Researcher: The binder covers a mostly helical face, and the neighbouring loops, of a TIR domain-containing protein from Thermosporothrix.

The target sequence is MTKTATKGIPISCYFASVDQPLHDELKKHMSALQLLGVIDSWNEYRIDTGACWRQAIYQCYESPCIILLLLSADFLAMDYLQYGRLPEVLGKQDTRHVTKACVIPVLLRPIVWEEVANGYALLPENKQPVIDWPDRDHAFVAIVRSIKAVASALLMEQWQEESQSLLEKKQFKVIFPRFGRVGKFRMG

The starting binder, with 68 residues, is MSKEERIKKIAQEASMPTETFEEVLKKRRKSSGSSSGSSSTVSEDDKIDKNFKMFQEAKEKLDEILDE

The predicted pose of the binder on its target:
Amino acid sequence: MTKTATKGIPISCYFASVDQPLHDELKKHMSALQLLGVIDSWNEYRIDTGACWRQAIYQCYESPCIILLLLSADFLAMDYLQYGRLPEVLGKQDTRHVTKACVIPVLLRPIVWEEVANGYALLPENKQPVIDWPDRDHAFVAIVRSIKAVASALLMEQWQEESQSLLEKKQFKVIFPRFGRVGKFRMG
Amino acid sequence: MSKEERIKKIAQEASMPTETFEEVLKKRRKSSGSSSGSSSTVSEDDKIDKNFKMFQEAKEKLDEILDE
């Protein structure tokens, strides 16, 4: 198998250190996507150690990536001390073309999310915090299914762009088909 | 068959009419915010998986032809 043919989507996951146990449960559920090649890597960052998810967005310009924000009151407290509220620009950056990052907030514990996550595709899709589900395993399964859908769409978009560029470089006059644009997922 | 004809055939097979992925993903997003009853997200996941597999196979075939 050649590793140069296809790479899954890298994921950078940002969370408050106090939420490490919930992060670890999610990571276990995500391992199947890594085995299937849908995600390439899982990189964890604790926001209370100074990790900056906003800066990571602009480092994702040649290939798509997913940035997961594991939301809780502790996460928001750290993020507000450093940067204020979540920036709306991340969901509206299809005109900037300099970033292919897909920011996905995940509601671990109850917060007032309507002002915080406005314009984002908040997970779980029913907007119920993970800890409020009768069974957290079912909440994480739902989250993983949504992430799989996003990652699959990002991969197909990347494959279409790569194939079309190569066809044009080799001077074939064929249009390789597109499926919908994942960028609008980020815009809400 | 020439390379160009084979590539055109692969592109045609990959372009089978599926509704836009954007619409499928948006529908998943909206239905999770709805209180008006459950939707069948399994059916939407199946469409996404089918399209992904079909497109992956087309990409692999294209790469093989372009490596010849």

How do they fit together?

Modeller: The structures are computed, and every effect on binding comes from calculation rather than experiment. The binder has two helices joined by a loop. Its first helix lies against target F172, V174 and F176, while its second covers M156 and W159. Each trial modifies the reference, meaning the best design so far.

Researcher: Can E4->L, R28->K and K59->L be regarded as beneficial?

Modeller: No, they are predicted to be highly detrimental. No reliable pose emerges. In the reference, first-helix E4 touches target F172, R28 forms a salt bridge with E125 and a hydrogen bond to S146, and second-helix K59 lies on W159. Any of these could be disturbed.

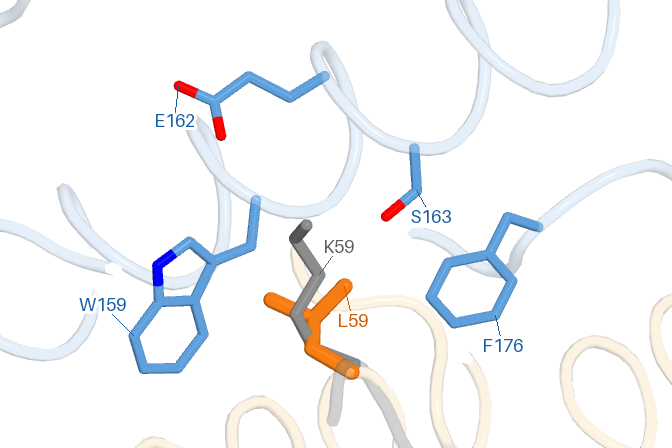
K59->L overlaid on the earlier pose near target W159 and S163, with the old side chain gray, the new one orange and target residues blue. Throughout, dashed lines are the polar contacts of just the one model drawn; the text goes by what most predictions agree on, which may be fewer bonds.

Researcher: Is binding enhanced by K3->Y with F52->L?

Modeller: No, predicted binding is greatly diminished, and the placement is uncertain. Binder K3 meets target F172 in the reference, while F52 spans S152, L155, M156 and W159. Leucine may be too small to cover that patch.

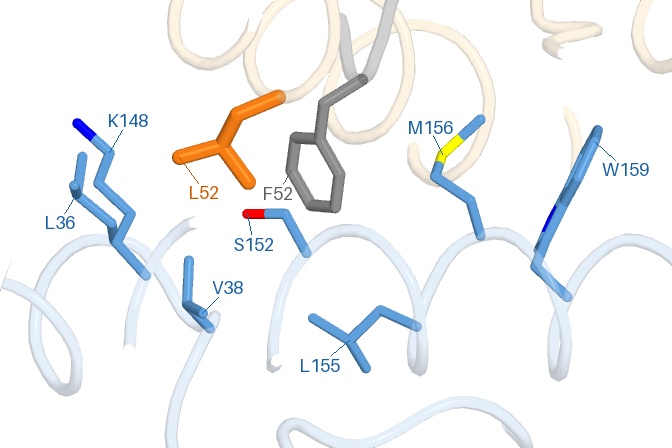
F52->L beside target S152, L155, M156 and W159.

Researcher: Would a variant with L25->M and S36->P beat the reference?

Modeller: Most likely, yes, and it becomes the reference. The pose shifts, and first-helix position 25 trades target F185 for A121, L123, E125 and V150, perhaps helped by methionine's flexibility. In the loop, S36 has no lasting contact, and proline only grazes target N126. Either substitution could be responsible.

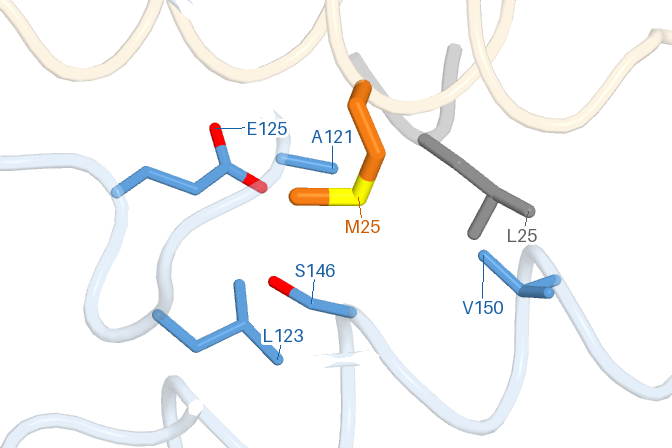
L25->M near target A121, L123, E125 and V150, with the old binder overlaid on the new pose.

Researcher: What's the likely effect of E4->A, I7->A and A11->Y?

Modeller: Likely a large loss in binding, with no dependable pose. In the reference, E4 bonds to the backbone of target K173, I7 nestles among L167, F172 and V174, and A11 faces F176. The alanines may leave gaps while tyrosine crowds the helix.

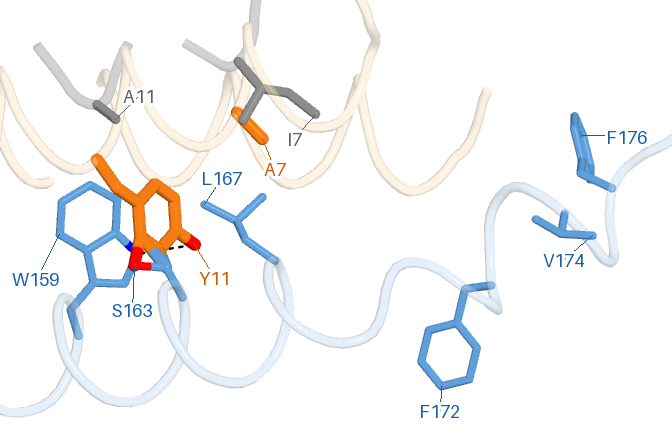
A11->Y and I7->A near target L167, F172, V174 and F176.

Researcher: Do D45->E, F52->L and L62->F undermine what the reference does well?

Modeller: Yes, predicted binding falls. Along the second helix, position 45 switches its salt bridge from target K148 to R145, and F62 adds S163, L167 and F176 to leucine's contact with W159. However, L52 keeps only V38, giving up S152, L155 and M156, which may outweigh those gains.

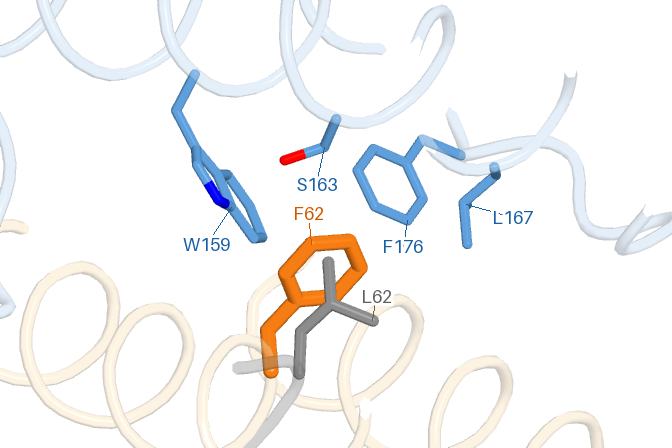
L62->F among target W159, S163, L167 and F176.

Researcher: Can I7->V with A11->Y be considered beneficial?

Modeller: No, it is expected to be very detrimental. Again the binder cannot be placed reliably. Keeping E4 and trimming position 7 less does not rescue the design, which casts suspicion on tyrosine beside target F176 without clearing valine.

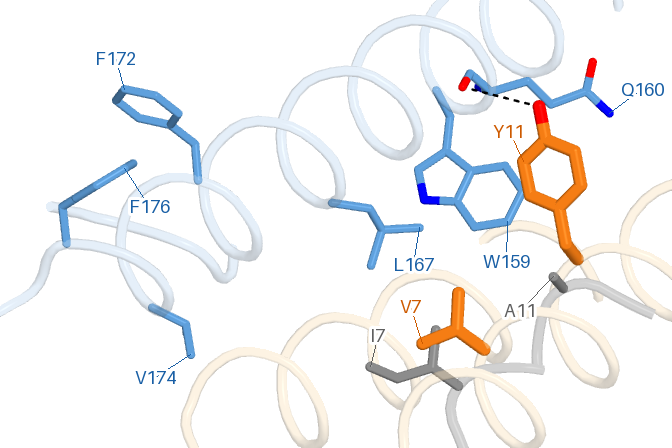
A11->Y and I7->V beside target F172, V174 and F176.

Researcher: Is binding enhanced by K8->N, P17->L and R28->Y?

Modeller: Yes, greatly enhanced in the prediction, so all three first-helix substitutions carry forward. In a shifted pose, Y28 gives up arginine's salt bridge to target E125 and settles against I104, A121, L123 and V150. L17 reaches M156, where proline has no stable contact, while N8 loosens the contact with V174. Added nonpolar burial and a more regular helix without proline are both plausible reasons.

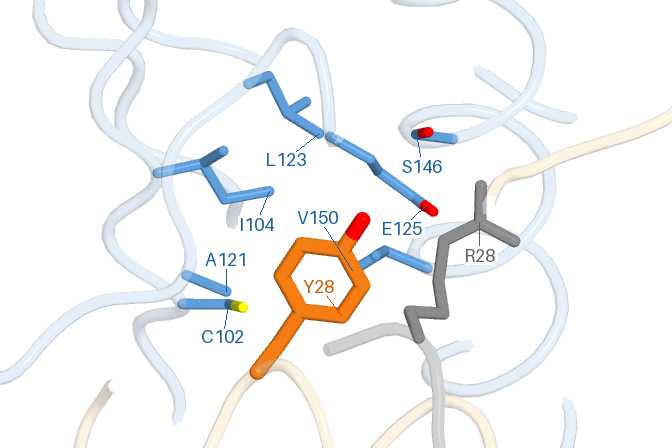
R28->Y near target I104, A121, L123 and V150, with the old binder overlaid on the new pose.

Researcher: If S32->A, G37->F and I48->M were built, would that beat the reference?

Modeller: Probably not; it would fall short. First-helix position 32 loses a faint contact with target N118, loop position 37 finds no partner before or after, and second-helix position 48 stays on A149. Binder K59 loses a hydrogen bond to target T6, but the contacts offer little explanation.

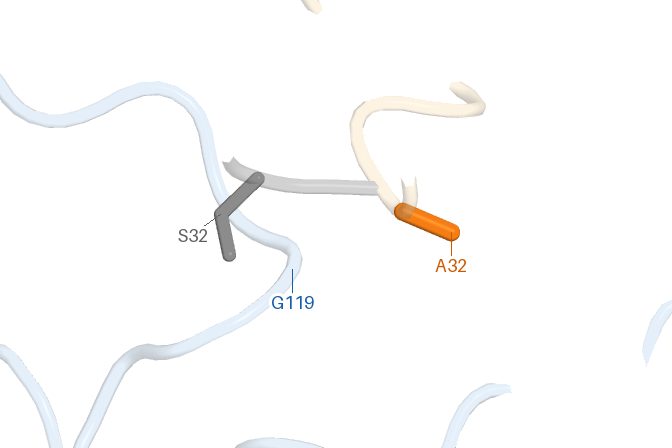
S32->A near target G119, with the old binder overlaid on the new pose.

Researcher: What's the likely effect of E4->A, A11->V and L17->Y?

Modeller: Likely a large loss. A4 keeps target F172 but loses the hydrogen bonds to the K173 and V174 backbone. V11 adds V174 to its F176 contact, and Y17 only brushes M156. Binder A14 and T18 also lose contacts, so extra bulk may be displacing the first helix.

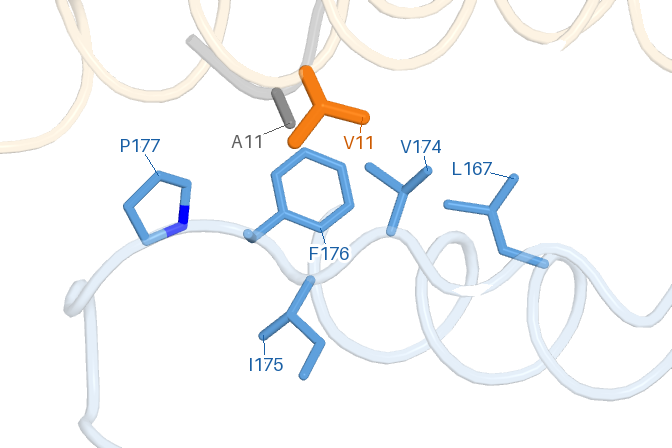
A11->V beside target V174 and F176.

Researcher: Do S15->A, F21->H and G37->F undermine the reference?

Modeller: No, they are predicted to build on it, and this becomes the reference. The pose shifts, with position 15 staying on target P177 and L17 leaving M156. H21 keeps A153 and M156, drops S152 and F179, and hydrogen-bonds to the backbone of A149, which phenylalanine's ring cannot do. F37 now rests on W133, H138 and V141. It finds no partner in trial 8, so its role seems to depend on the accompanying changes.

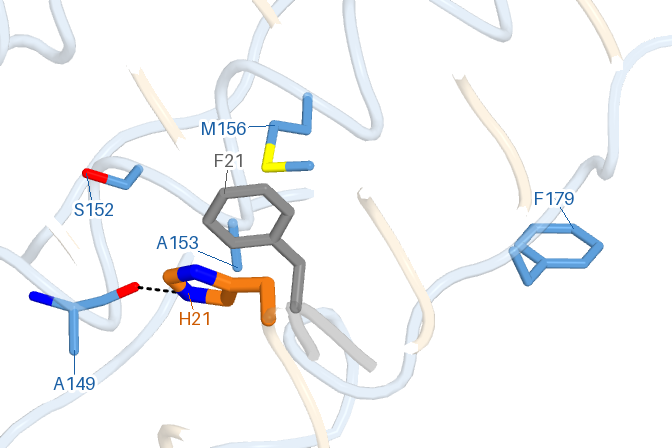
F21->H beside target A149, A153 and M156.

Researcher: Can K26->P with I48->V be regarded as beneficial?

Modeller: No, the prediction is strongly detrimental. P26 gains a contact with target A149, and V48 adds K148 to A149. But the pose moves, and binder R29 loses its salt bridge to E125. Proline lacks the backbone hydrogen a helix needs and may distort the first helix.

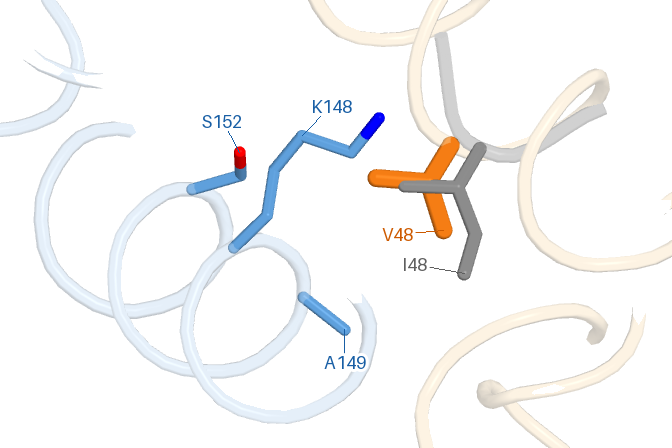
I48->V beside target K148 and A149.

Researcher: Is binding enhanced by I7->A, R29->K and F52->Y?

Modeller: No, computed binding is sharply diminished. In an altered pose, A7 retains target V174 but loses L167 and F172. K29 fails to hold E125 despite keeping the charge, and Y52 trades S152 and M156 for V38 while staying on L155. Several anchors appear to loosen together.

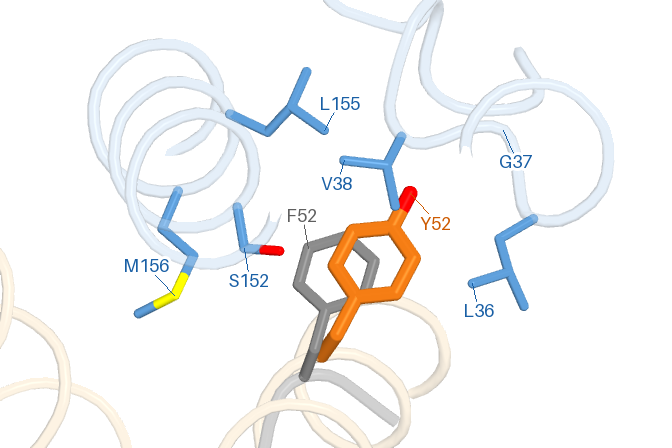
F52->Y near target V38, S152, L155 and M156.

Researcher: Would a variant with A15->I and F55->Y beat the reference?

Modeller: Probably not; it would fall far short. I15 still meets target P177, and second-helix Y55 keeps M156 and W159 while adding L155. Farther away, binder R29 loses E125. The local contacts don't explain so large a drop.

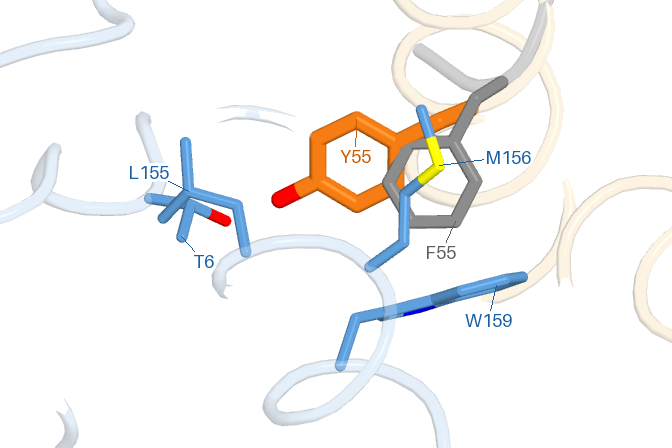
F55->Y beside target L155, M156 and W159.

Researcher: What's the likely effect of A14->S, F55->E and A58->V?

Modeller: Likely a heavy loss. S14 keeps target W159 and F176 and adds a hydrogen bond to Q160, while V58 sits more firmly on W159. However, E55 leaves W159, keeping only M156, and as the pose shifts binder T18 and H21 lose their hydrogen bonds. A carboxylate probably suits this nonpolar patch poorly.

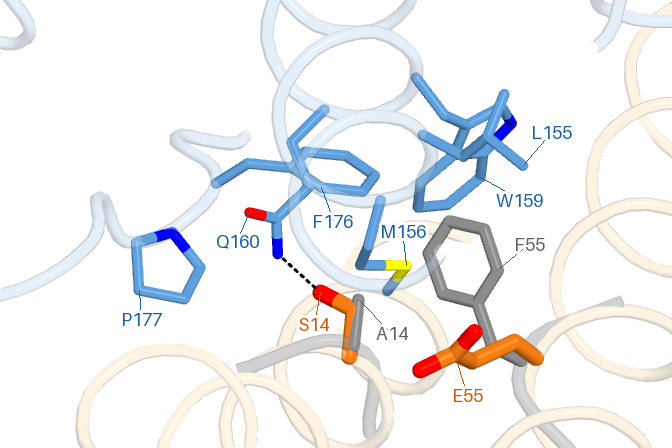
A14->S and F55->E near target M156, W159, Q160 and F176.

Researcher: Do T18->A, M25->F and F55->I undermine the reference?

Modeller: Yes, severely in the prediction, which yields no trustworthy pose. Alanine cannot make threonine's side-chain hydrogen bond to target Q160. A rigid ring may fit less easily than methionine against A149 and V150, and isoleucine removes the aromatic partner of W159.

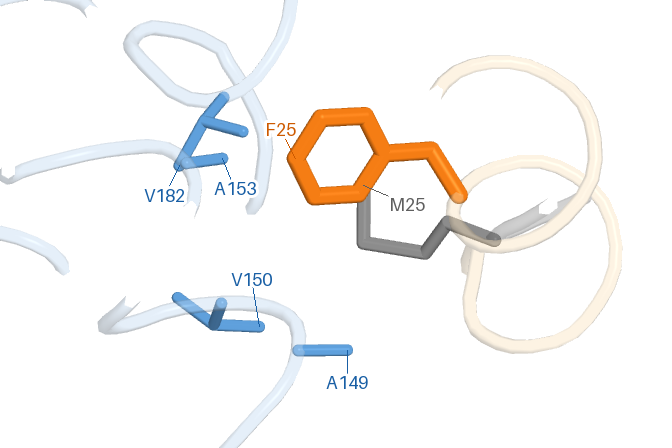
M25->F overlaid on the earlier pose near target A149, V150 and A153.

Researcher: Can I7->V with E22->F be considered beneficial?

Modeller: No, it is modelled as highly detrimental. The shorter V7 keeps target L167 and F172 but misses V174. First-helix position 22 exchanges a glancing contact with R181 for packing against F179. Binder R29 loses E125 and P36 loses W133, suggesting that the disturbance spreads.

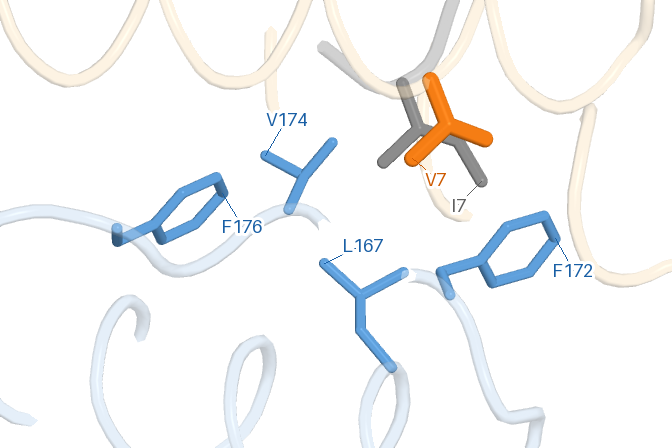
I7->V among target L167, F172 and V174.

Researcher: Is binding enhanced by I7->A, A11->F and Y28->W?

Modeller: No, it is expected to be much diminished. A7 keeps only target F172. F11 reaches beyond F176 to S163, Q164, L167 and V174, and W28 adds E125 and S146 to R145. Yet binder A14 loses F176, T18 loses Q160, and K3 comes near the like-charged target K170. The larger rings may gain contacts at their neighbours' expense.

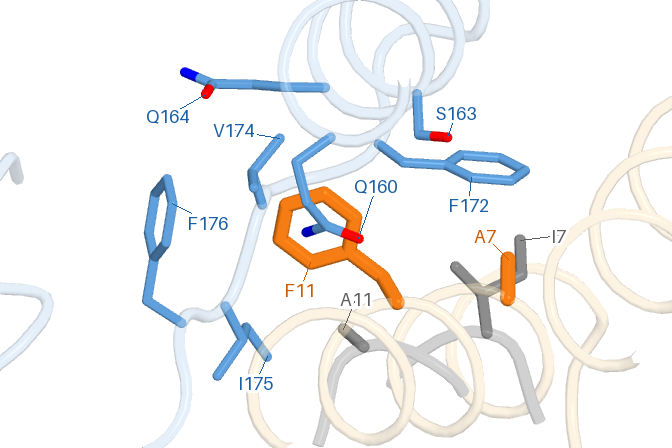
A11->F and I7->A near target S163, F172, V174 and F176.

Researcher: If E4->G with D49->E were built, would it beat the reference?

Modeller: Probably not; it would fall well short. G4 hardly reaches target F172 and loses the hydrogen bond to K173. Second-helix E49 preserves the salt bridge to K148 but not the packing. The pose shifts and binder T18 loses Q160, possibly because glycine loosens the first helix.

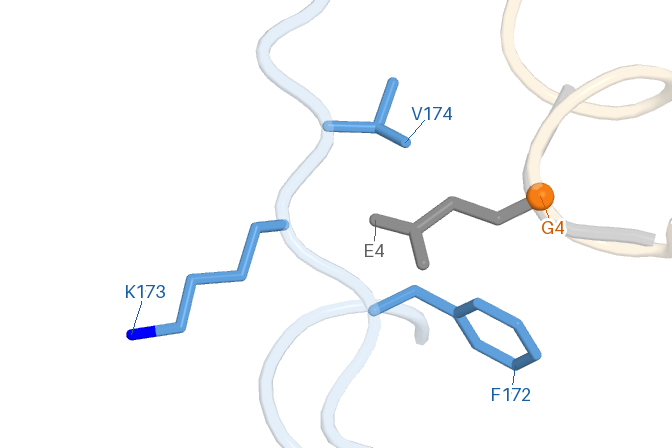
E4->G beside target F172, K173 and V174.

Researcher: Which design comes out best?

Modeller: The one from trial 10, predicted to bind far better than the start, with a confidently modelled interface. It carries K8->N, S15->A, P17->L, F21->H, L25->M, R28->Y, S36->P and G37->F.

Its sequence is MSKEERINKIAQEAAMLTETHEEVMKKYRKSSGSSPFSSSTVSEDDKIDKNFKMFQEAKEKLDEILDE

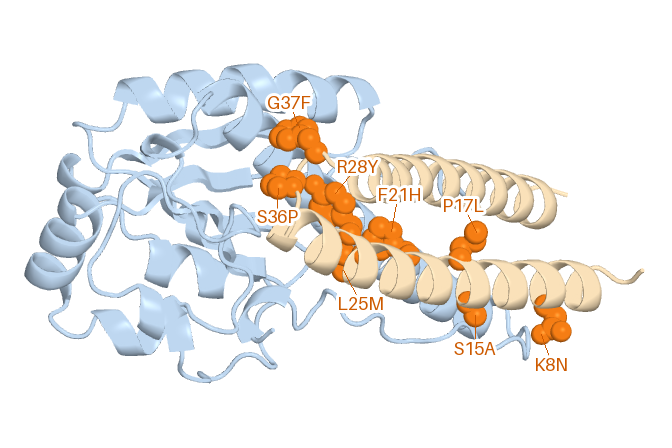
The final complex, with the target pale blue, the binder pale orange and the side chains that differ from the start as orange spheres.

Researcher: What does this target want from a binder?

Modeller: Substitutions always come in groups, so individual preferences are inferences. On the first helix, the predictions favor E4 bonding to the target K173 backbone, a full-sized isoleucine at 7 against L167, F172 and V174, and small alanines at 11, 14 and 15 along F176 and P177. They also favor hydrogen bonds from T18 to target Q160 and from H21 to the A149 backbone, a flexible methionine at 25 on V150, tyrosine at 28 by R145, and R29 paired with E125.

In the loop, the favored design rests P36 and F37 on target W133. On the second helix, it pairs acidic D45 and D49 with the basic R145 and K148 patch, sets I48 on A149, and covers L155, M156 and W159 with phenylalanines at 52 and 55.

The predictions argue against shrinking position 7, enlarging 11, replacing E4 or either second-helix phenylalanine, and putting proline inside the first helix. Extra contacts at one position appear to be worth little when the established anchors give way.